User: How does this starting antibody Fv sit on its target, a DUF4242 domain-containing protein?

Target: MTTQPFFMVYLENEKTPAFIHTTLDSAENEAKRLARIYKKKAFVLCSIKSFEINEFTISDCRPESDLPF

Starting design: VH: EVQLVQSGAEVKKPGESLKISCKGSGYDPRNSLIGWVRQMPGKGLEWMGIIHLYRSLTRYSPSFQGQVTISADKSITTAYLQWSSLKASDTAMYYCARHKSPYGLNYWGQGTLVTVSS VL: DIVMTQTPLSSPVTLGQPASISCRSSQSLEDSDGENLLSWLQQRPGQPPRLLIYDASNRFSGVPDRFSGSGAGTDFTLKISRVEAEDVGVYYCMQDLEVPYTFGGGTKVEIK

Reply: The heavy chain (HC) makes most of the contacts. Its CDR-H1 loop lies against target Ala18 and Phe19, CDR-H2 spans target Glu14 to Ala18 and the helix residues Ile37 and Tyr38, and CDR-H3 meets target Asn29 and Arg33. The light chain (LC) adds salt bridges from LC Asp31 to target Arg36 and from LC Asp33 to target Lys32. Numbering is sequential along each chain.

All structures and outcomes here are computed, with no experiment behind them. Each design starts from the best so far, called the parent.

User: Characterise the outcome of tyrosine in place of HC Arg55, with glutamate in place of LC Leu97.

Reply: Predicted binding is about unchanged, so the parent stays. The arginine hydrogen-bonds to the backbone of target Val9 and touches Leu34, whereas the tyrosine lies against target Leu11, Glu14 and Lys15. LC position 97 only grazes target Arg36 either way. The contacts gained and lost seem to balance.

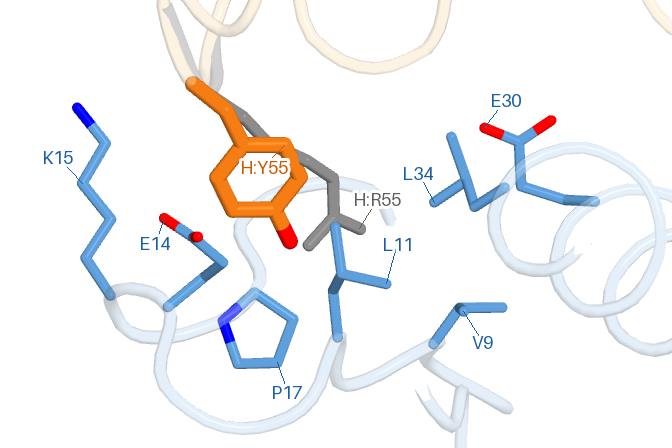
Tyrosine (orange) in place of HC Arg55 (gray), with target residues including Val9, Leu11, Glu14 and Lys15 in blue. Here and below, any dashes link polar atoms that lie close in one sampled model; the text follows the consensus of the predictions, so the two can differ.

User: Is the design with isoleucine in place of LC Val99 predicted to bind more strongly?

Reply: No, it appears comparable and is set aside. Both side chains rest on target Ile37, and the extra carbon finds no new partner.

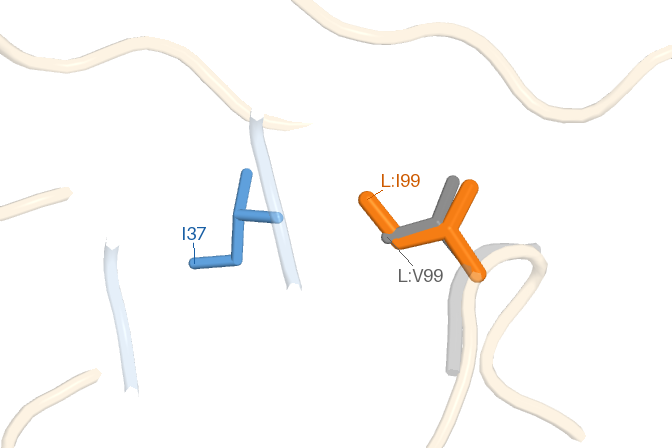
Isoleucine in place of LC Val99, beside target Ile37.

User: Give me a call on lysine in place of HC Ser101: keep, cut or indifferent?

Reply: Cut; predicted binding worsens sharply. The serine sits against target Asn29, while the lysine design cannot be placed reliably. A long, positive side chain may fit poorly near target Lys32, Arg33 and Arg36.

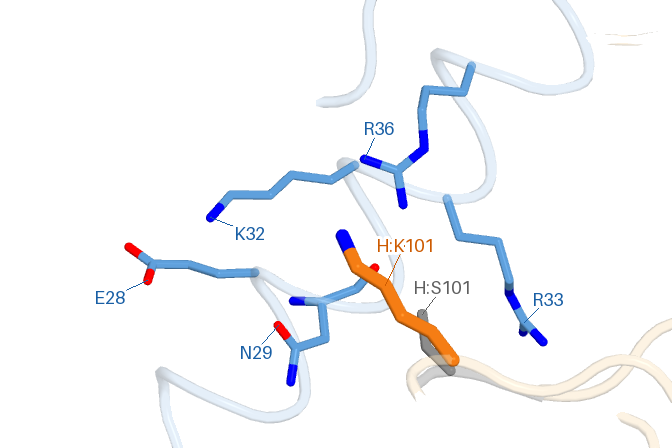
Lysine in place of HC Ser101, laid onto the parent's pose near target Asn29, Lys32, Arg33 and Arg36.

User: Is histidine in place of HC Leu57 a downgrade from the parent?

Reply: Yes, a predicted downgrade. The leucine contacts target Glu14 and Tyr38, and its backbone hydrogen-bonds to that tyrosine. A polar ring may disturb this fit, though there is no trustworthy pose to show it.

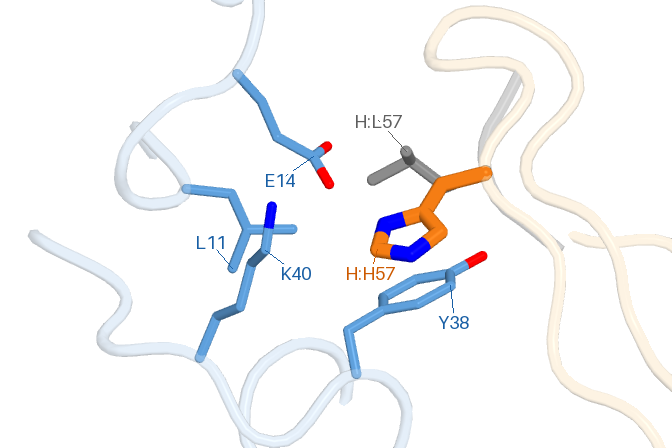
Histidine in place of HC Leu57, near target Glu14 and Tyr38.

User: Does lysine in place of HC Arg30 make the binder stick better?

Reply: No, modelled binding is far worse. The arginine lies against target Ala18 and Phe19; with lysine, the binding geometry is uncertain. Both are positive, so arginine's flat guanidinium group or longer reach may be what matters.

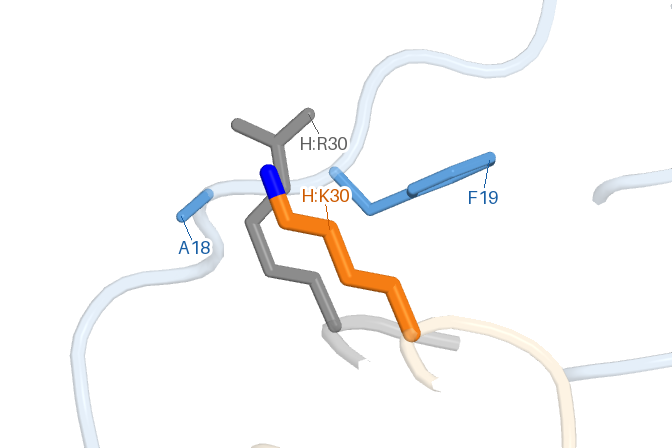
Lysine in place of HC Arg30, beside target Ala18 and Phe19.

User: With phenylalanine in place of HC Ile50, is binding tighter or looser?

Reply: Looser, by prediction. The isoleucine meets target Ile37, and the new design has no dependable pose. The ring is perhaps too bulky for that spot.

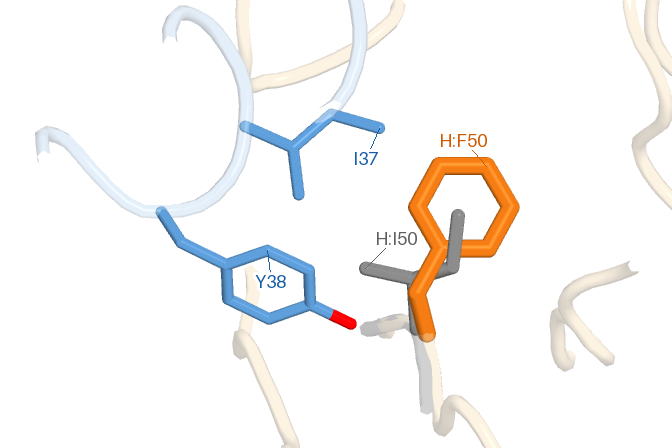
Phenylalanine in place of HC Ile50, near target Ile37 and Tyr38.

User: What is the outcome of aspartate in place of HC Leu33?

Reply: Improved predicted binding, making this the parent. The leucine simply rests on target Tyr38. The aspartate keeps that contact, hydrogen-bonds to the tyrosine and forms a salt bridge with target Arg33, so a carboxylate seems to satisfy both polar neighbours. Elsewhere, HC His52, HC Arg55 and LC Leu37 gain packing against target Tyr38, Leu11 and Arg36, respectively.

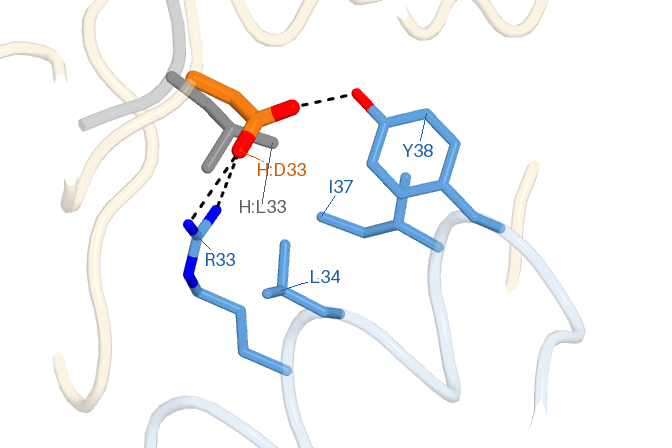
Aspartate in place of HC Leu33, near target Arg33 and Tyr38.

User: Is threonine in place of HC Lys100 expected to strengthen binding?

Reply: No, it appears comparable, and the parent stands. Either residue only brushes target Arg33, which probably leaves little to gain or lose.

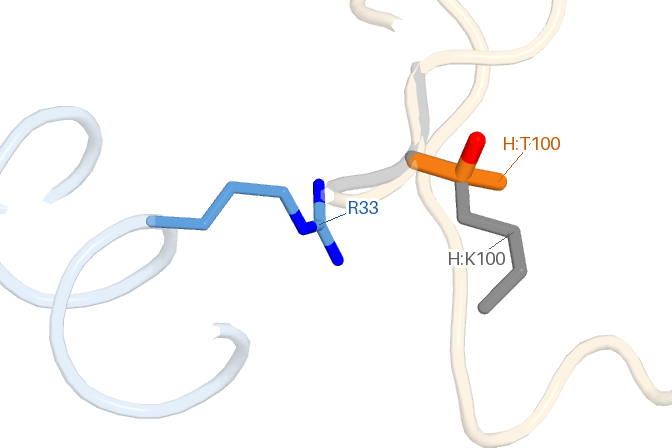
Threonine in place of HC Lys100, near target Arg33.

User: Keep, cut or indifferent: leucine in place of HC Tyr54, plus aspartate in place of LC Tyr101?

Reply: Cut; computed binding worsens. In this parent HC Tyr54 only grazes target Ala18, as does the leucine. The aspartate gives up LC Tyr101's faint contact with target Ile37. HC Arg30 also stops packing against target Ala18, although HC His99 reaches target Ile37. Neither swap can be blamed alone.

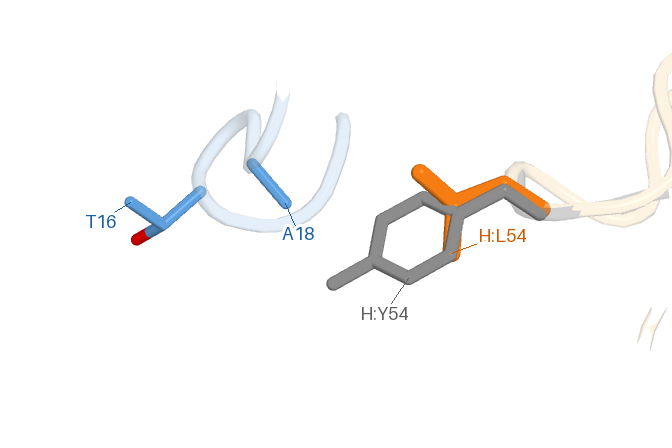
Leucine in place of HC Tyr54, near target Thr16 and Ala18.

User: Should threonine in place of HC Lys100, with phenylalanine in place of LC Leu37, count as a downgrade?

Reply: No, the prediction is a lateral move, and neither swap is kept. The ring leans on target Arg36 as the leucine does, and HC position 100 stays at the fringe of target Arg33.

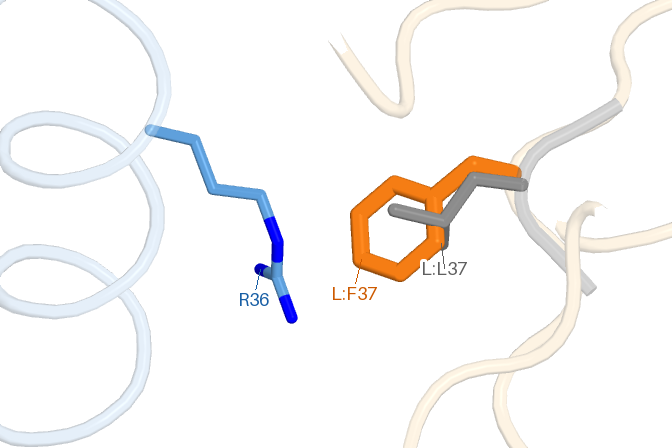
Phenylalanine in place of LC Leu37, beside target Arg36.

User: Does glutamate in place of HC Asp28 help the binder stick?

Reply: No, predicted binding stays roughly level, so the aspartate remains. Both acids lie against target Phe19. HC Arg30, Tyr54 and Arg55 pick up target Pro17, while HC Arg55 loses target Leu11, with no evident net benefit.

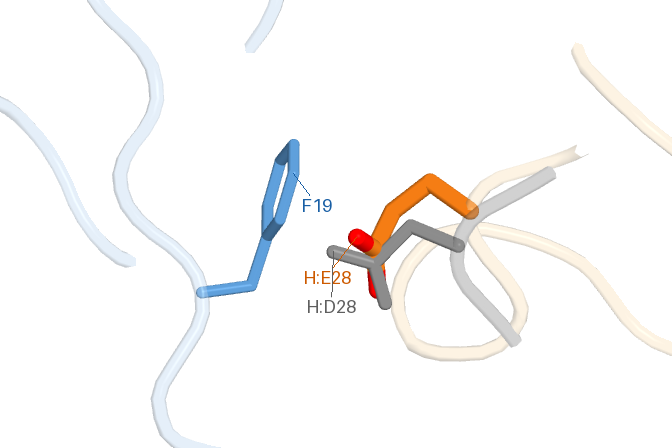
Glutamate in place of HC Asp28, beside target Phe19.

User: Does tryptophan in place of LC Tyr101 tighten or loosen binding?

Reply: Neither; it is modelled to bind about as well, and the parent stays. The larger ring settles on target Ile37, which the tyrosine hardly reaches. However, HC Arg59 loses its packing there, possibly cancelling the gain.

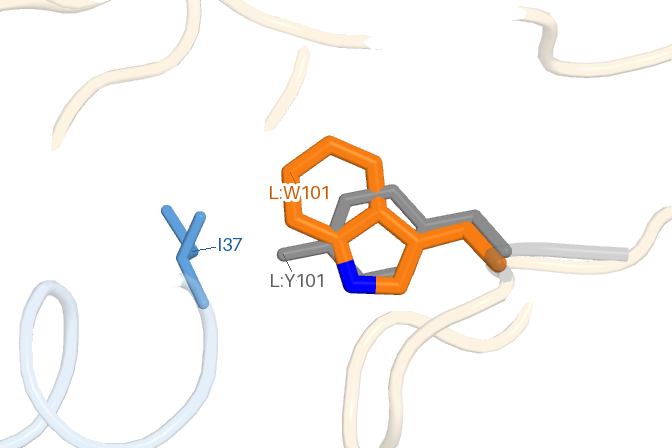
Tryptophan in place of LC Tyr101, beside target Ile37.

User: Characterise the effect of methionine in place of HC Asp28.

Reply: Greatly impaired binding is predicted. The aspartate contacts target Phe19, but the methionine design yields no reliable arrangement. Since glutamate is tolerated, charge or polarity may matter here, though the contact itself doesn't explain why.

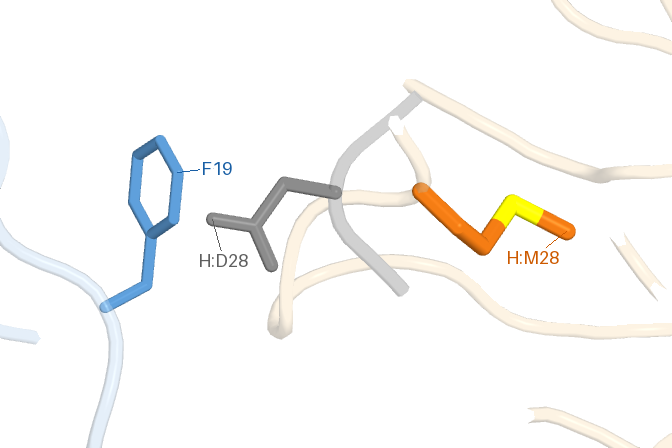
Methionine in place of HC Asp28, near target Phe19.

User: Is stronger binding predicted with phenylalanine in place of HC Arg55?

Reply: No, it looks comparable and is not adopted. The ring keeps the arginine's contacts with target Leu11 and Leu34 and adds Glu14, Lys15 and Pro17. Losing the hydrogen bond to the backbone of target Val9 may offset that broader packing.

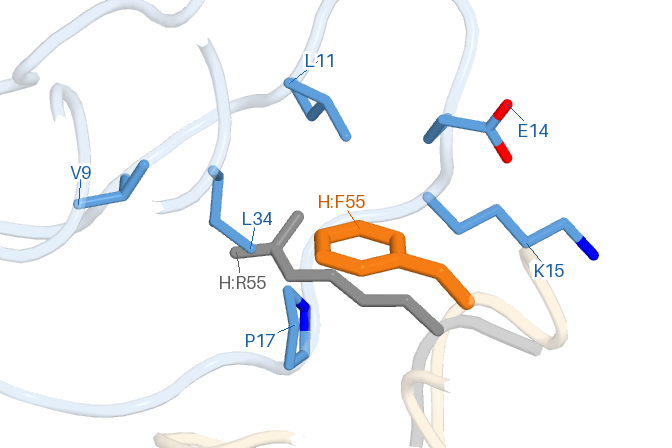
Phenylalanine in place of HC Arg55, among target Val9, Leu11, Glu14, Lys15, Pro17 and Leu34.

User: What is your call on alanine in place of HC Ser101?

Reply: Keep; predicted binding improves, and this becomes the parent. Both residues sit against target Asn29 and Arg33, so the contacts don't explain the gain. Alanine may fill the same small space without the cost of stripping water from a hydroxyl.

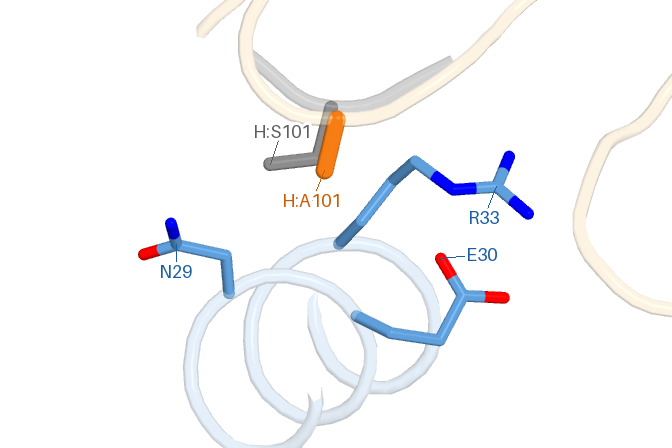
Alanine in place of HC Ser101, near target Asn29, Glu30 and Arg33.

User: Is asparagine in place of HC Lys100, with valine in place of HC Ala101, a step down?

Reply: Yes, a step down in predicted binding. HC position 100 still skims target Arg33, and valine meets target Asn29 and Arg33 as alanine does. Its branched side chain may crowd the helix, but the asparagine could also be responsible.

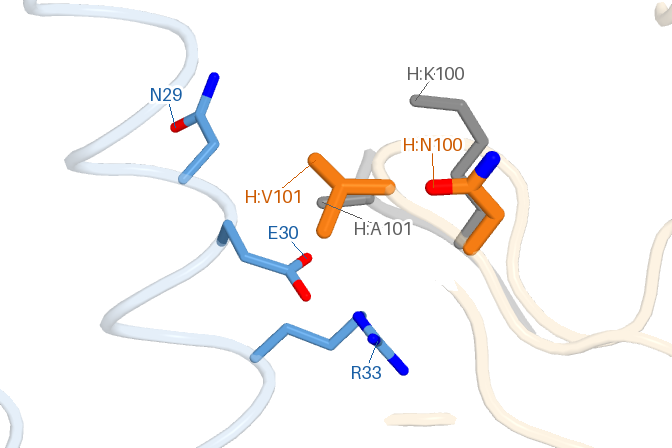
Valine in place of HC Ala101 and asparagine in place of HC Lys100, near target Asn29, Glu30 and Arg33.

User: Does the binder stick better with tyrosine in place of HC Arg55 and aspartate in place of HC Asn106?

Reply: Yes, modelled binding improves, and both swaps enter the parent. The tyrosine again trades target Val9 and Leu34 for Leu11, Glu14 and Lys15. Neighbouring HC Tyr54 regains hydrogen bonds with target Lys15 and Thr16, while HC Arg30 loses target Phe19. HC position 106 has no lasting target contact before or after. The earlier design with this tyrosine comes out level, on another parent and with another partner swap, so neither change earns the credit alone.

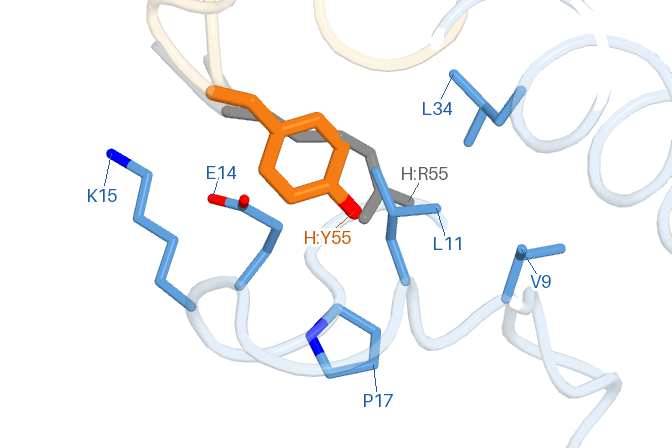
Tyrosine in place of HC Arg55, among target Val9, Leu11, Glu14, Lys15 and Leu34.

User: Is binding tighter or looser with tyrosine in place of LC Leu97?

Reply: Neither; it is expected to bind about as well, so the parent stays. The leucine scarcely reaches target Arg36, whereas the tyrosine lies against it and adds a backbone hydrogen bond. LC Asp31 also gains a salt bridge to target Lys32. Why these additions bring no clear benefit is not apparent.

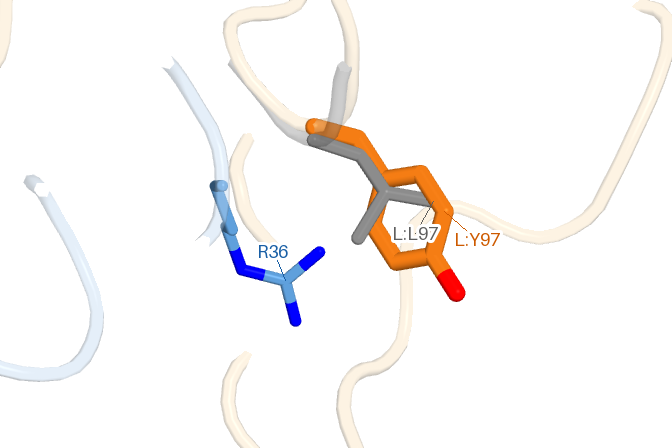
Tyrosine in place of LC Leu97, beside target Arg36.

User: Which design comes out best overall?

Reply: This one: VH: EVQLVQSGAEVKKPGESLKISCKGSGYDPRNSDIGWVRQMPGKGLEWMGIIHLYYSLTRYSPSFQGQVTISADKSITTAYLQWSSLKASDTAMYYCARHKAPYGLDYWGQGTLVTVSS VL: DIVMTQTPLSSPVTLGQPASISCRSSQSLEDSDGENLLSWLQQRPGQPPRLLIYDASNRFSGVPDRFSGSGAGTDFTLKISRVEAEDVGVYYCMQDLEVPYTFGGGTKVEIK

It carries aspartate in place of HC Leu33, tyrosine in place of HC Arg55, alanine in place of HC Ser101 and aspartate in place of HC Asn106. Its predicted binding is far better than the starting design's, with moderate confidence in the modelled interface.

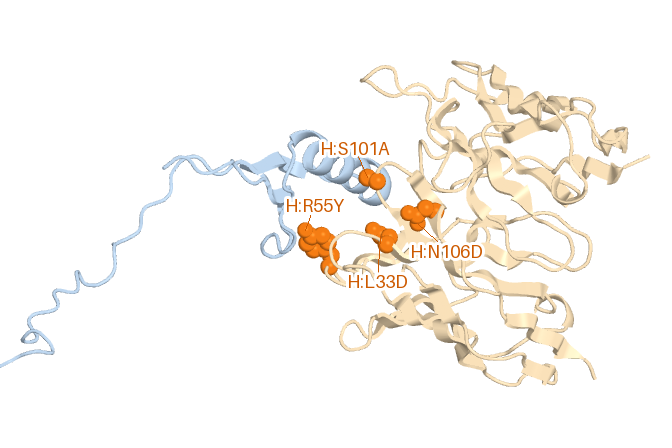
The whole final complex, with the target pale blue, the binder pale orange and the changed side chains as orange spheres.

User: What does this target want from a binder?

Reply: The predictions favour acids facing the helix's positive residues: HC Asp33 at target Arg33, where it also bonds to Tyr38, LC Asp31 at target Arg36, and LC Asp33 at target Lys32. They favour aliphatic side chains at HC positions 50 and 57 and LC position 99, around target Ile37 and Tyr38, and a small alanine at HC position 101. Near target Ala18 and Phe19, they prefer an acid at HC position 28 and arginine at 30. HC Tyr54 and Tyr55 cover the target loop around Lys15, though the gain with HC Tyr55 appears only alongside HC Asp106.

On the HC, they argue most strongly against methionine at 28 and lysine at 30 or 101, and also against phenylalanine at 50 and histidine at 57. Larger side chains at LC positions 37, 97, 99 and 101 bring no predicted advantage, even where they add contacts.